User: The target is a Pseudomonas protein of the Tir chaperone (CesT) family.

Target sequence: MNLSLELRKRCGLYRSLAPPDPLDALQHCLLDDLRIAVERREDRLHLLTLDGDPCTLEYADGYRVSRALQGVGHIAVRHWQQLNLSLCRSHMSIDCQETTPVVRGLIRPAHSPEQVLRELTTFFNLSSAAKHSAD

Starting nanobody: EVQLVESGGGLVQPGGSLTLSCAASGFTFSDEDMAWYRQAPGKKRELVAAISSGGDTKYMDSVKGRFTISRDNAKNSVYLQMNSLRAEDTAVYYCARVNLQLQLVASWGQGTLVTVSS

A model of the two together, with the target as the first chain:
């Protein structure tokens, strides 16, 4: 999925996501350019989806995003294995060992905010599809 | 600084109507997606209606046909017309700036109380 023209125009092209602090740079893109409320705690960014799912972002050789799927309940082992097969092509997985399922994704290192935001859009689209299929 | 200020809440009888307004400032309003949420006592805050920057709308099932979200870009305002109000619509209503493409909440207003009671 491609970013809208408006979203692409708003991201600061001059920002670099390269080390030494790619998480801080991403935080400024989200807060300053997109004006999304983001809280940073213990080297993680905390976000909230439209349907109230808490999400975190951290950096360890790329961006690691997680989304806790609120209101889904327990997913049978067969179903979460099927979900994992569909998610793996996008470097994503779902963990259903806890009461609340968690979808995780790896976003490759990128120096462009546009590329990272495109990967985040894909993550949220696919995790939303997984959430709806588990209902 | 982003500011979202709701108004128009109040006490209304079942079957009545209210119009909520949200005045926005601190951002380019015409570029943003907007939404109304509500939170009843002891309940989770839930999405009621959303309107994209391009004017496309979405509604939760229980309000379809009764509520209408609209925007006026010249006045930097978003509205929620609520008709055929029911007791279960009683809640604090929040205006929100959202990003529909990223599926994230961007910012919240302070809320306005709607009470539907005989």
């Amino acid at each position: 999925m491609n970013l809208s023209l408006e979203l692409r125009k708003r991201c600061g092209l001059y920002r670099s996501l390269a080390p030494p602090d790619p998480l801080d740079a991403l935080q400024h893109c989200l807060l300053d350019d997109l004006r999304i409320a983001v809280e940073r705690r213990e080297d993680r960014l905390h976000l909230l989806t439209l349907d109230g799912d808490p999400c975190t972002l951290e950096y360890a050789d790329g961006y690691r995003v997680s989304r806790a799927l609120q209101g889904v309940g327990h997913i049978a082992v067969r179903h979460w294995q099927q979900l994992n097969l569909s998610l793996c092509r996008s470097h994503m997985s779902i963990d259903c060992q806890e009461t609340t399922p968690v979808v995780r994704g790896l976003i490759r290192p990128a120096h462009s905010p546009e590329q990272v935001l495109r990967e985040l859009t894909t993550f949220f689209n696919l995790s939303s599809a997984a959430k709806h299929s588990a209902d | 600084e982003v500011q979202l200020v709701e108004s128009g809440g109040g006490l209304v009888q079942p079957g009545g109507s209210l119009t909520l307004s949200c005045a926005a400032s601190g951002f380019t309003f015409s570029d943003e997606d907007m939404a109304w949420y509500r939170q009843a006592p002891g309940k989770k805050r839930e999405l009621v209606a959303a309107i994209s920057s391009g004017g496309d709308t979405k509604y939760m099932d229980s309000v379809k046909g009764r509520f209408t979200i609209s925007r006026d870009n010249a006045k930097n305002s978003v509205y929620l017309q609520m008709n055929s109000l029911r007791a279960e619509d009683t809640a604090v209503y929040y205006c929100a700036r959202v990003n529909l493409q990223l599926q994230l909440v961007a910012s919240w207003g302070q809320g306005t109380l709607v009470t539907v009671s005989s």

Expert: All structures and binding changes described here are computed predictions, not measurements.

User: The first step is Leu102Ile, numbering each chain sequentially. The binder's Leu102, in CDR3, rests against target Leu7 and Thr121. What outcome would you anticipate?

Expert: A large predicted decline. Isoleucine keeps target Thr121 but trades Leu7 for Ile36 and Leu117, and binder Glu32 loses its salt bridge to target Arg10. Branching nearer the backbone may fit poorly against these helices.

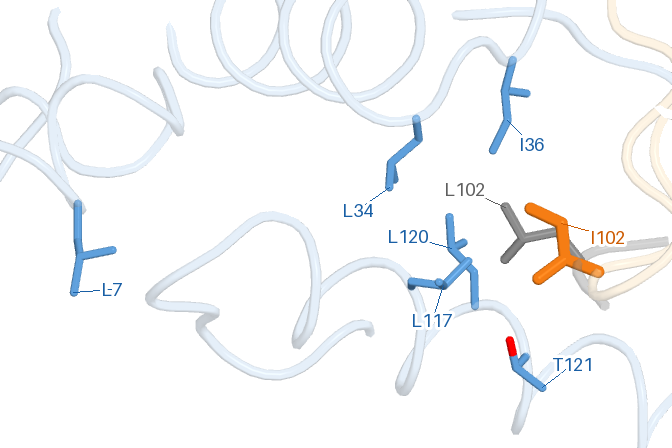
Leu102Ile near target Leu7, Ile36 and Thr121, with the old side chain gray, the new orange and target residues blue. Here and below, any dashes link polar atoms that lie close in one sampled model; the text counts only contacts that most of the models share.

User: Binder Gly26, in CDR1, has no steady contact, while CDR3's Arg97 hydrogen-bonds to the backbone of target Leu34 and Arg35. Is Gly26Thr + Arg97Gly + Leu102His expected to enhance or reduce affinity?

Expert: It is expected to reduce it greatly. Thr26 and Gly97 make no lasting contact, and His102 meets target Leu34 and hydrogen-bonds to Thr121. Histidine may be too polar here, though its effect is not isolated.

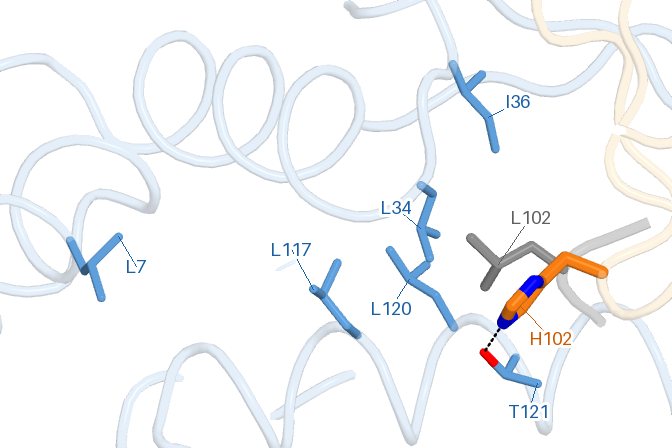
Leu102His beside target Leu34 and Thr121.

User: Binder Glu32 forms salt bridges with target Arg10 and Arg35, and binder Val98 touches target Leu50. Does Glu32Arg + Val98Tyr + Leu102Asn strengthen, weaken or preserve binding?

Expert: It weakens it greatly, by this estimate. The binder cannot be placed reliably, so its new contacts are unknown. Charge repulsion and the loss of a hydrophobic leucine are plausible causes.

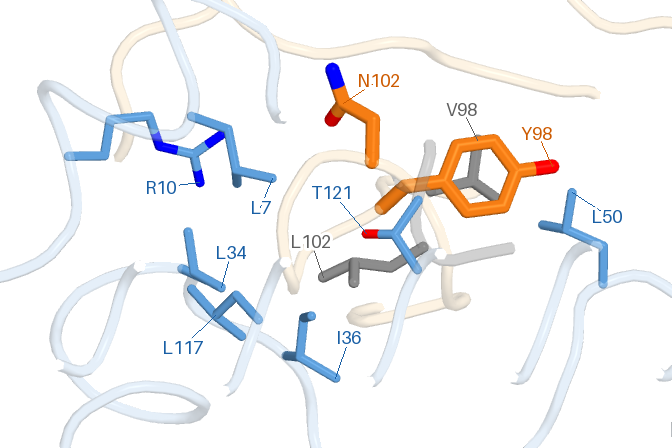
Leu102Asn and Val98Tyr laid onto the earlier pose, near target Leu7, Leu50 and Thr121.

User: Val105, in CDR3, pairs its backbone with target Leu48 and leans on Leu50. Characterise the binding outcome of Val105Gln.

Expert: Improved binding is predicted, making this the running best. Glutamine keeps the pairing, lies against target Leu48 and hydrogen-bonds to the Thr49 backbone, probably securing CDR3 along that strand. Binder Asn99 also gains contact with target Ile36.

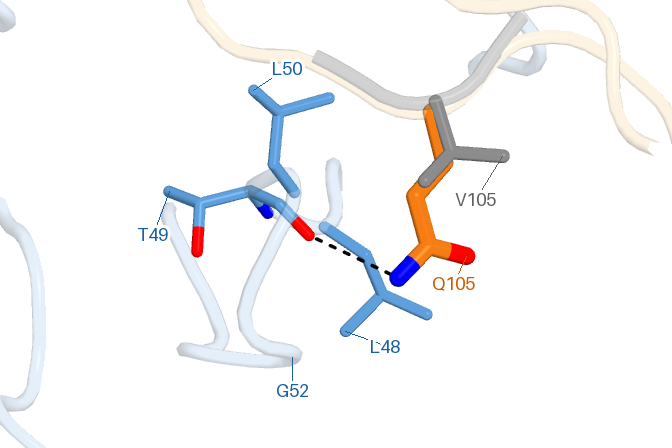
Val105Gln alongside target Leu48, Thr49 and Leu50.

User: Binder Phe27 now grazes target Arg35, which binder Arg97 contacts and hydrogen-bonds, and binder Gln101 rests on target Thr121. Could Phe27Tyr + Arg97Ser + Gln101Thr give a tighter hold?

Expert: Yes, a tighter predicted hold, and all three carry forward. Tyr27 and Ser97 have no steady contacts, and Thr101 only brushes target Thr121, so contacts do not explain the gain. Removing a positive charge near target Arg35 may help.

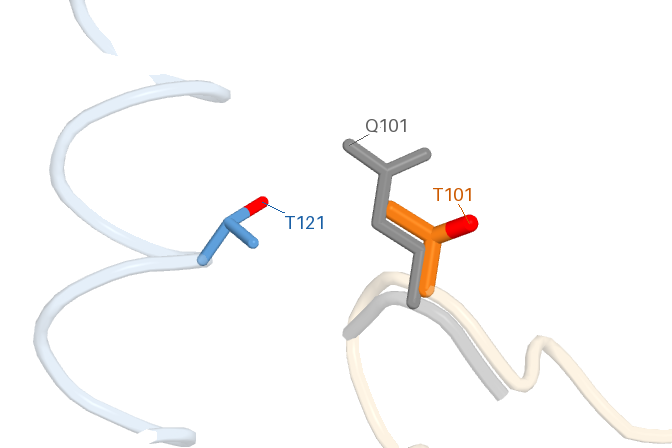
Gln101Thr beside target Thr121.

User: Next is Thr101Arg + Gln105Val, replacing that lightly engaged threonine and the glutamine bonded to target Thr49. What would you anticipate?

Expert: A predicted decline. Arg101 skims target Thr121 and Asn125. Val105 keeps backbone bonds to target Ala37 and Leu48 but loses the bond to Thr49. That fits glutamine's earlier advantage, although arginine may contribute.

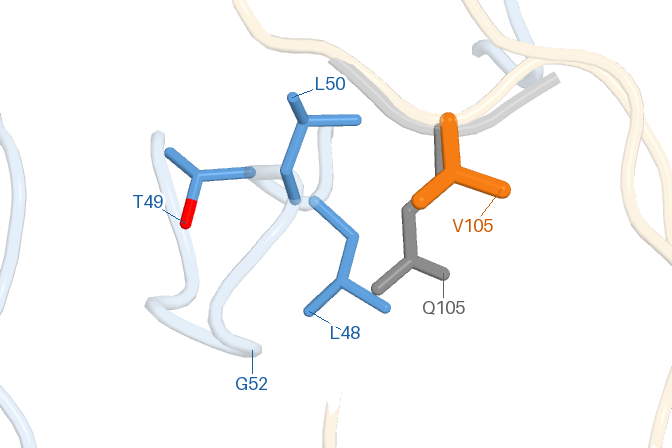
Gln105Val alongside target Leu48, Thr49 and Leu50.

User: Leu104, in CDR3, nestles among target Ile36, Leu47, Thr49 and Phe124. Should Leu104Phe enhance or reduce affinity?

Expert: It is expected to reduce it sharply. No dependable bound arrangement emerges. The mostly hydrophobic pocket may be too small for a rigid aromatic ring.

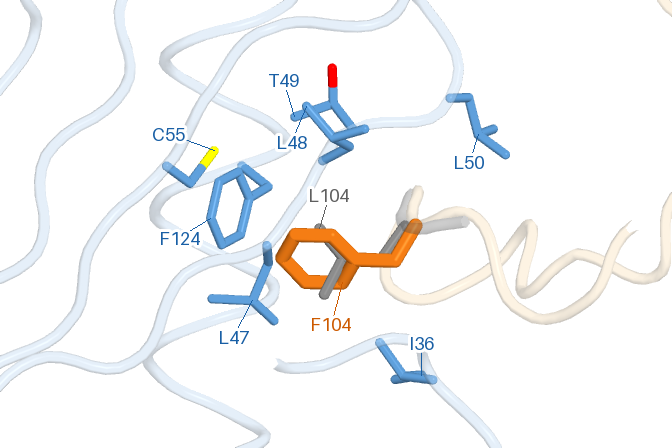
Leu104Phe among target Ile36, Leu47, Thr49 and Phe124.

User: Binder Leu102 now touches target Leu120 and Thr121. Binder Gln103 pairs with target Leu50, contacts Phe124 and hydrogen-bonds to Asn125 and Ser128, while binder Gln105 still bonds to target Thr49. What is your best estimate for Leu102Ile + Gln103Tyr + Gln105Leu?

Expert: Binding weakens greatly, by this estimate. Ile102 keeps the same partners. Tyr103 lies against target Thr49, Leu50, Asp51 and Arg67, giving up the bonds to the helix, and Leu105 retains only backbone pairing. Losing both amides probably hurts, but Leu102Ile also fares badly alone.

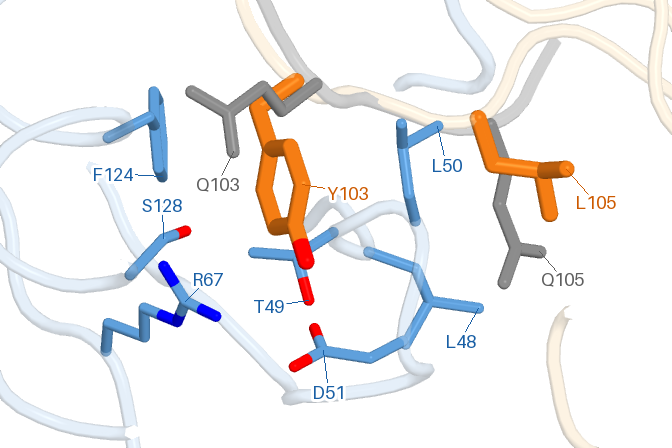
Gln103Tyr and Gln105Leu near target Leu48, Leu50, Arg67 and Ser128.

User: Thr28, in CDR1, makes glancing contact with target Arg35. Characterise the outcome of Thr28Gln.

Expert: Predicted binding is essentially unchanged, so threonine stays. Glutamine touches target Arg35 just as lightly, suggesting that this peripheral position contributes little.

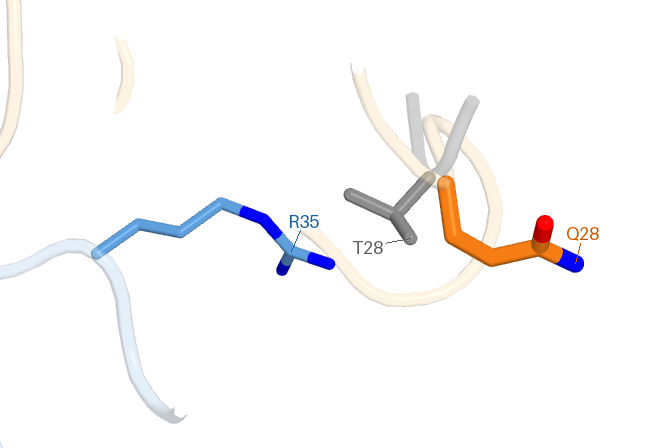
Thr28Gln beside target Arg35.

User: Binder Thr101 brushes target Thr121, and binder Ala106 skims the target loop at Arg35, Ile36 and Ala37. Could Thr101Glu + Ala106Gly tighten the hold?

Expert: Yes, the modelled hold is tighter, and this becomes the running best. Glu101 hydrogen-bonds to the side chain and backbone of target Ser4 and contacts Leu7. Gly106 keeps alanine's light contacts. The new bonds could help, as could glycine's backbone freedom.

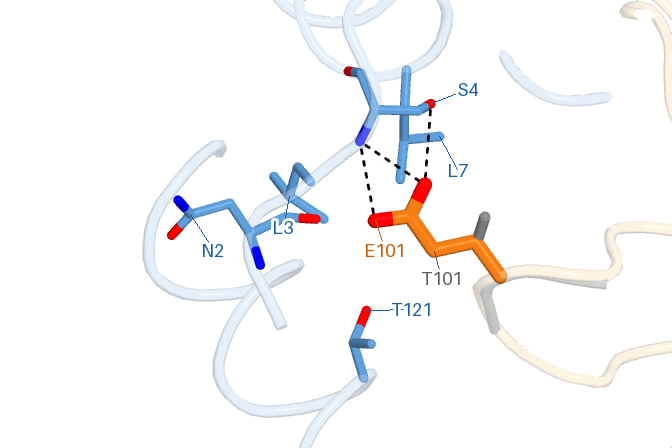
Thr101Glu near target Ser4, Leu7 and Thr121.

User: With that glutamate bonded to target Ser4, what would you anticipate from Glu101Gln?

Expert: Essentially no predicted change, and glutamate stays. Glutamine rests against target Ser4 and Leu7 without the hydrogen bonds, so neither those bonds nor the charge seems essential.

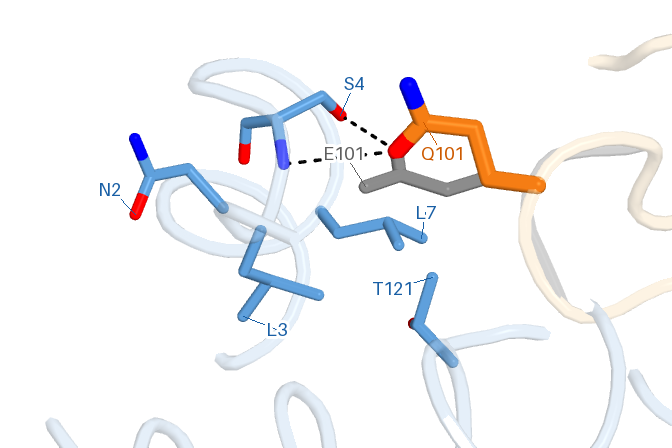
Glu101Gln near target Ser4 and Leu7.

User: Binder Leu104 occupies its pocket beside target Leu47, and binder Gly106 grazes the target loop around Ile36. Is Leu104Val + Gly106Ile expected to enhance or reduce affinity?

Expert: A large reduction is expected. Val104 keeps target Ile36 and Phe124 and gains Leu48, but loses Leu47 and Thr49. Ile106 presses on target Arg35 and Ile36, and binder Leu102 loses target Leu120. Valine may underfill the pocket, or isoleucine may displace CDR3.

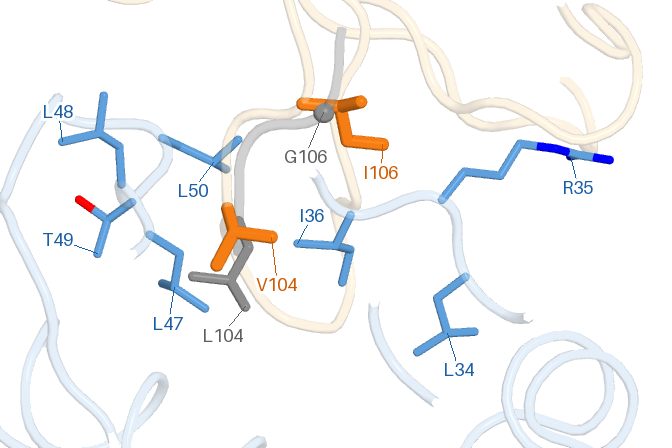
Leu104Val and Gly106Ile near target Arg35, Ile36 and Leu47.

User: Binder Tyr27 now lies against target Arg35, which binder Thr28 just reaches. Does Tyr27Arg + Thr28Ser strengthen, weaken or preserve binding?

Expert: It preserves it, by this estimate, and the running best stands. Arg27 contacts target Arg35 despite their like charges, Ser28 has no steady partner, and binder Glu32 loses its bridge to target Arg10. This edge appears tolerant.

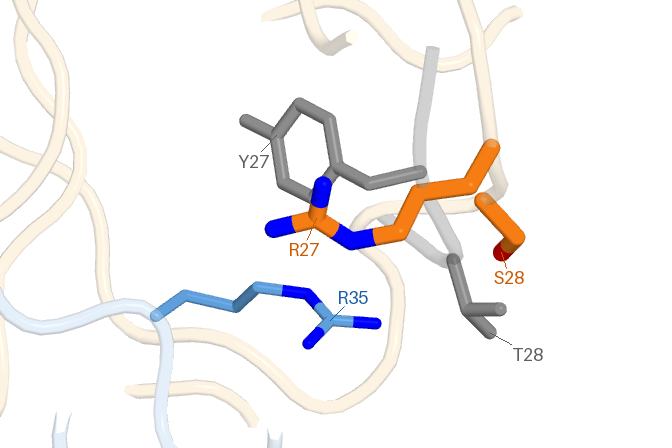
Tyr27Arg and Thr28Ser beside target Arg35.

User: Binder Gln105 pairs with target Ala37 and Leu48 and bonds to the Thr49 backbone. Characterise the outcome of Gln105Tyr.

Expert: Severely impaired binding is predicted. Tyrosine leans on target Ala37 and Leu48 but loses the hydrogen bonds to Leu48 and Thr49. Binder Asp31 and Glu32 also lose their bonds to target Arg10. The ring probably disrupts the strand pairing.

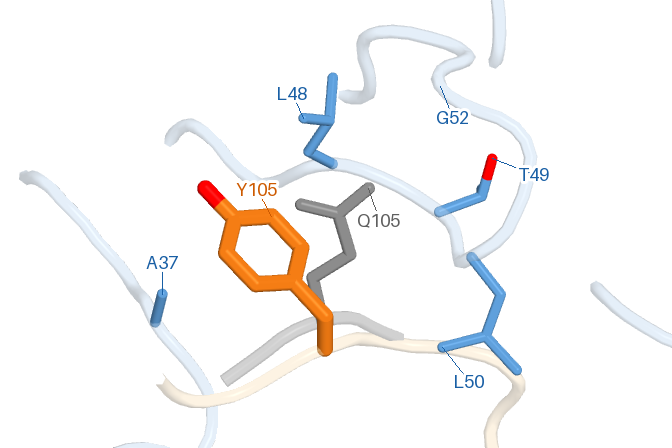
Gln105Tyr near target Ala37, Leu48 and Thr49.

User: Could Tyr27Asp, replacing the ring that rests on target Arg35, give a tighter hold?

Expert: No, the predicted hold stays similar, and tyrosine remains. Asp27 has no lasting contact, but binder Thr28 settles against target Arg35, perhaps compensating.

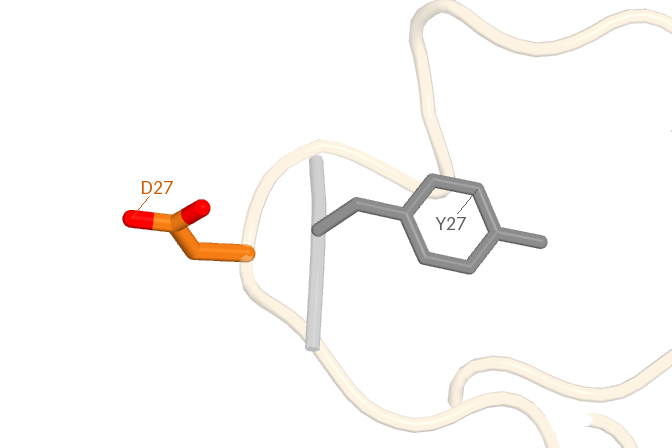
Tyr27Asp, with the old binder laid onto the new pose.

User: Binder Thr28 grazes target Arg35, and binder Glu101 engages target Ser4 and Leu7. What would you anticipate from Thr28Tyr + Glu101Thr?

Expert: Essentially no predicted change, so neither replacement is kept. Tyr28 takes over from Tyr27 against target Arg35, while Thr101 touches target Leu3 and lacks the Ser4 bonds. This hints that binder Gly106 contributes to the earlier gain, though no step isolates it.

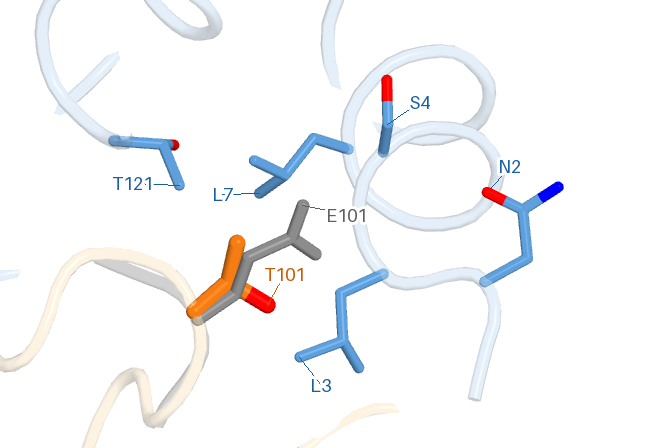
Glu101Thr near target Leu3, Ser4 and Leu7.

User: Which design is best overall?

Expert: The one carrying Phe27Tyr + Arg97Ser + Gln101Glu + Val105Gln + Ala106Gly. It is predicted to bind far better than the start, with a confidently modelled interface.

Final sequence: EVQLVESGGGLVQPGGSLTLSCAASGYTFSDEDMAWYRQAPGKKRELVAAISSGGDTKYMDSVKGRFTISRDNAKNSVYLQMNSLRAEDTAVYYCASVNLELQLQGSWGQGTLVTVSS

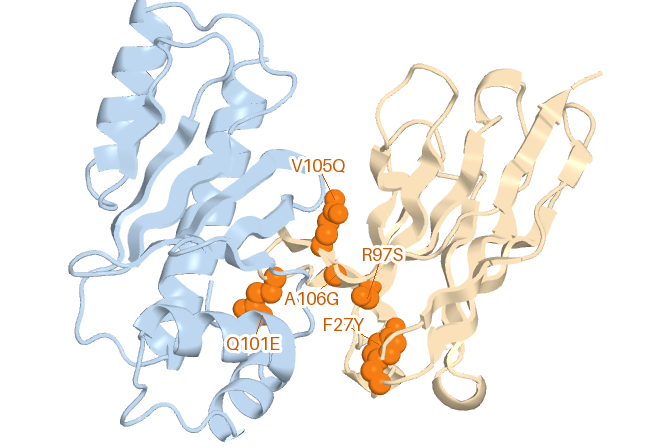
The final complex, with the target pale blue, the binder pale orange and side chains differing from the start as orange spheres.

User: What does this target want from a binder?

Expert: The predictions favor an interface carried by binder positions 102 to 105, with backbone pairing to target Ala37, Leu48 and Leu50. They favor leucine at 102, against target Leu120 and Thr121, and at 104, in the pocket lined by target Ile36, Leu47 and Phe124. Glutamine at 105, bonding to target Thr49, is the only replacement that improves predicted binding on its own. Glutamine also seems suited to 103, reaching target Asn125 and Ser128, though it is never varied alone.

Around that core, the favored design keeps Glu32 facing the target's arginines and has small residues at 97 and 106, on evidence from combined replacements only. Binder positions 27, 28 and 101 accept several side chains. The predictions argue against isoleucine at 102, phenylalanine at 104 and tyrosine at 105, and more tentatively against polar residues at 102, a smaller one at 104 or bulk at 106.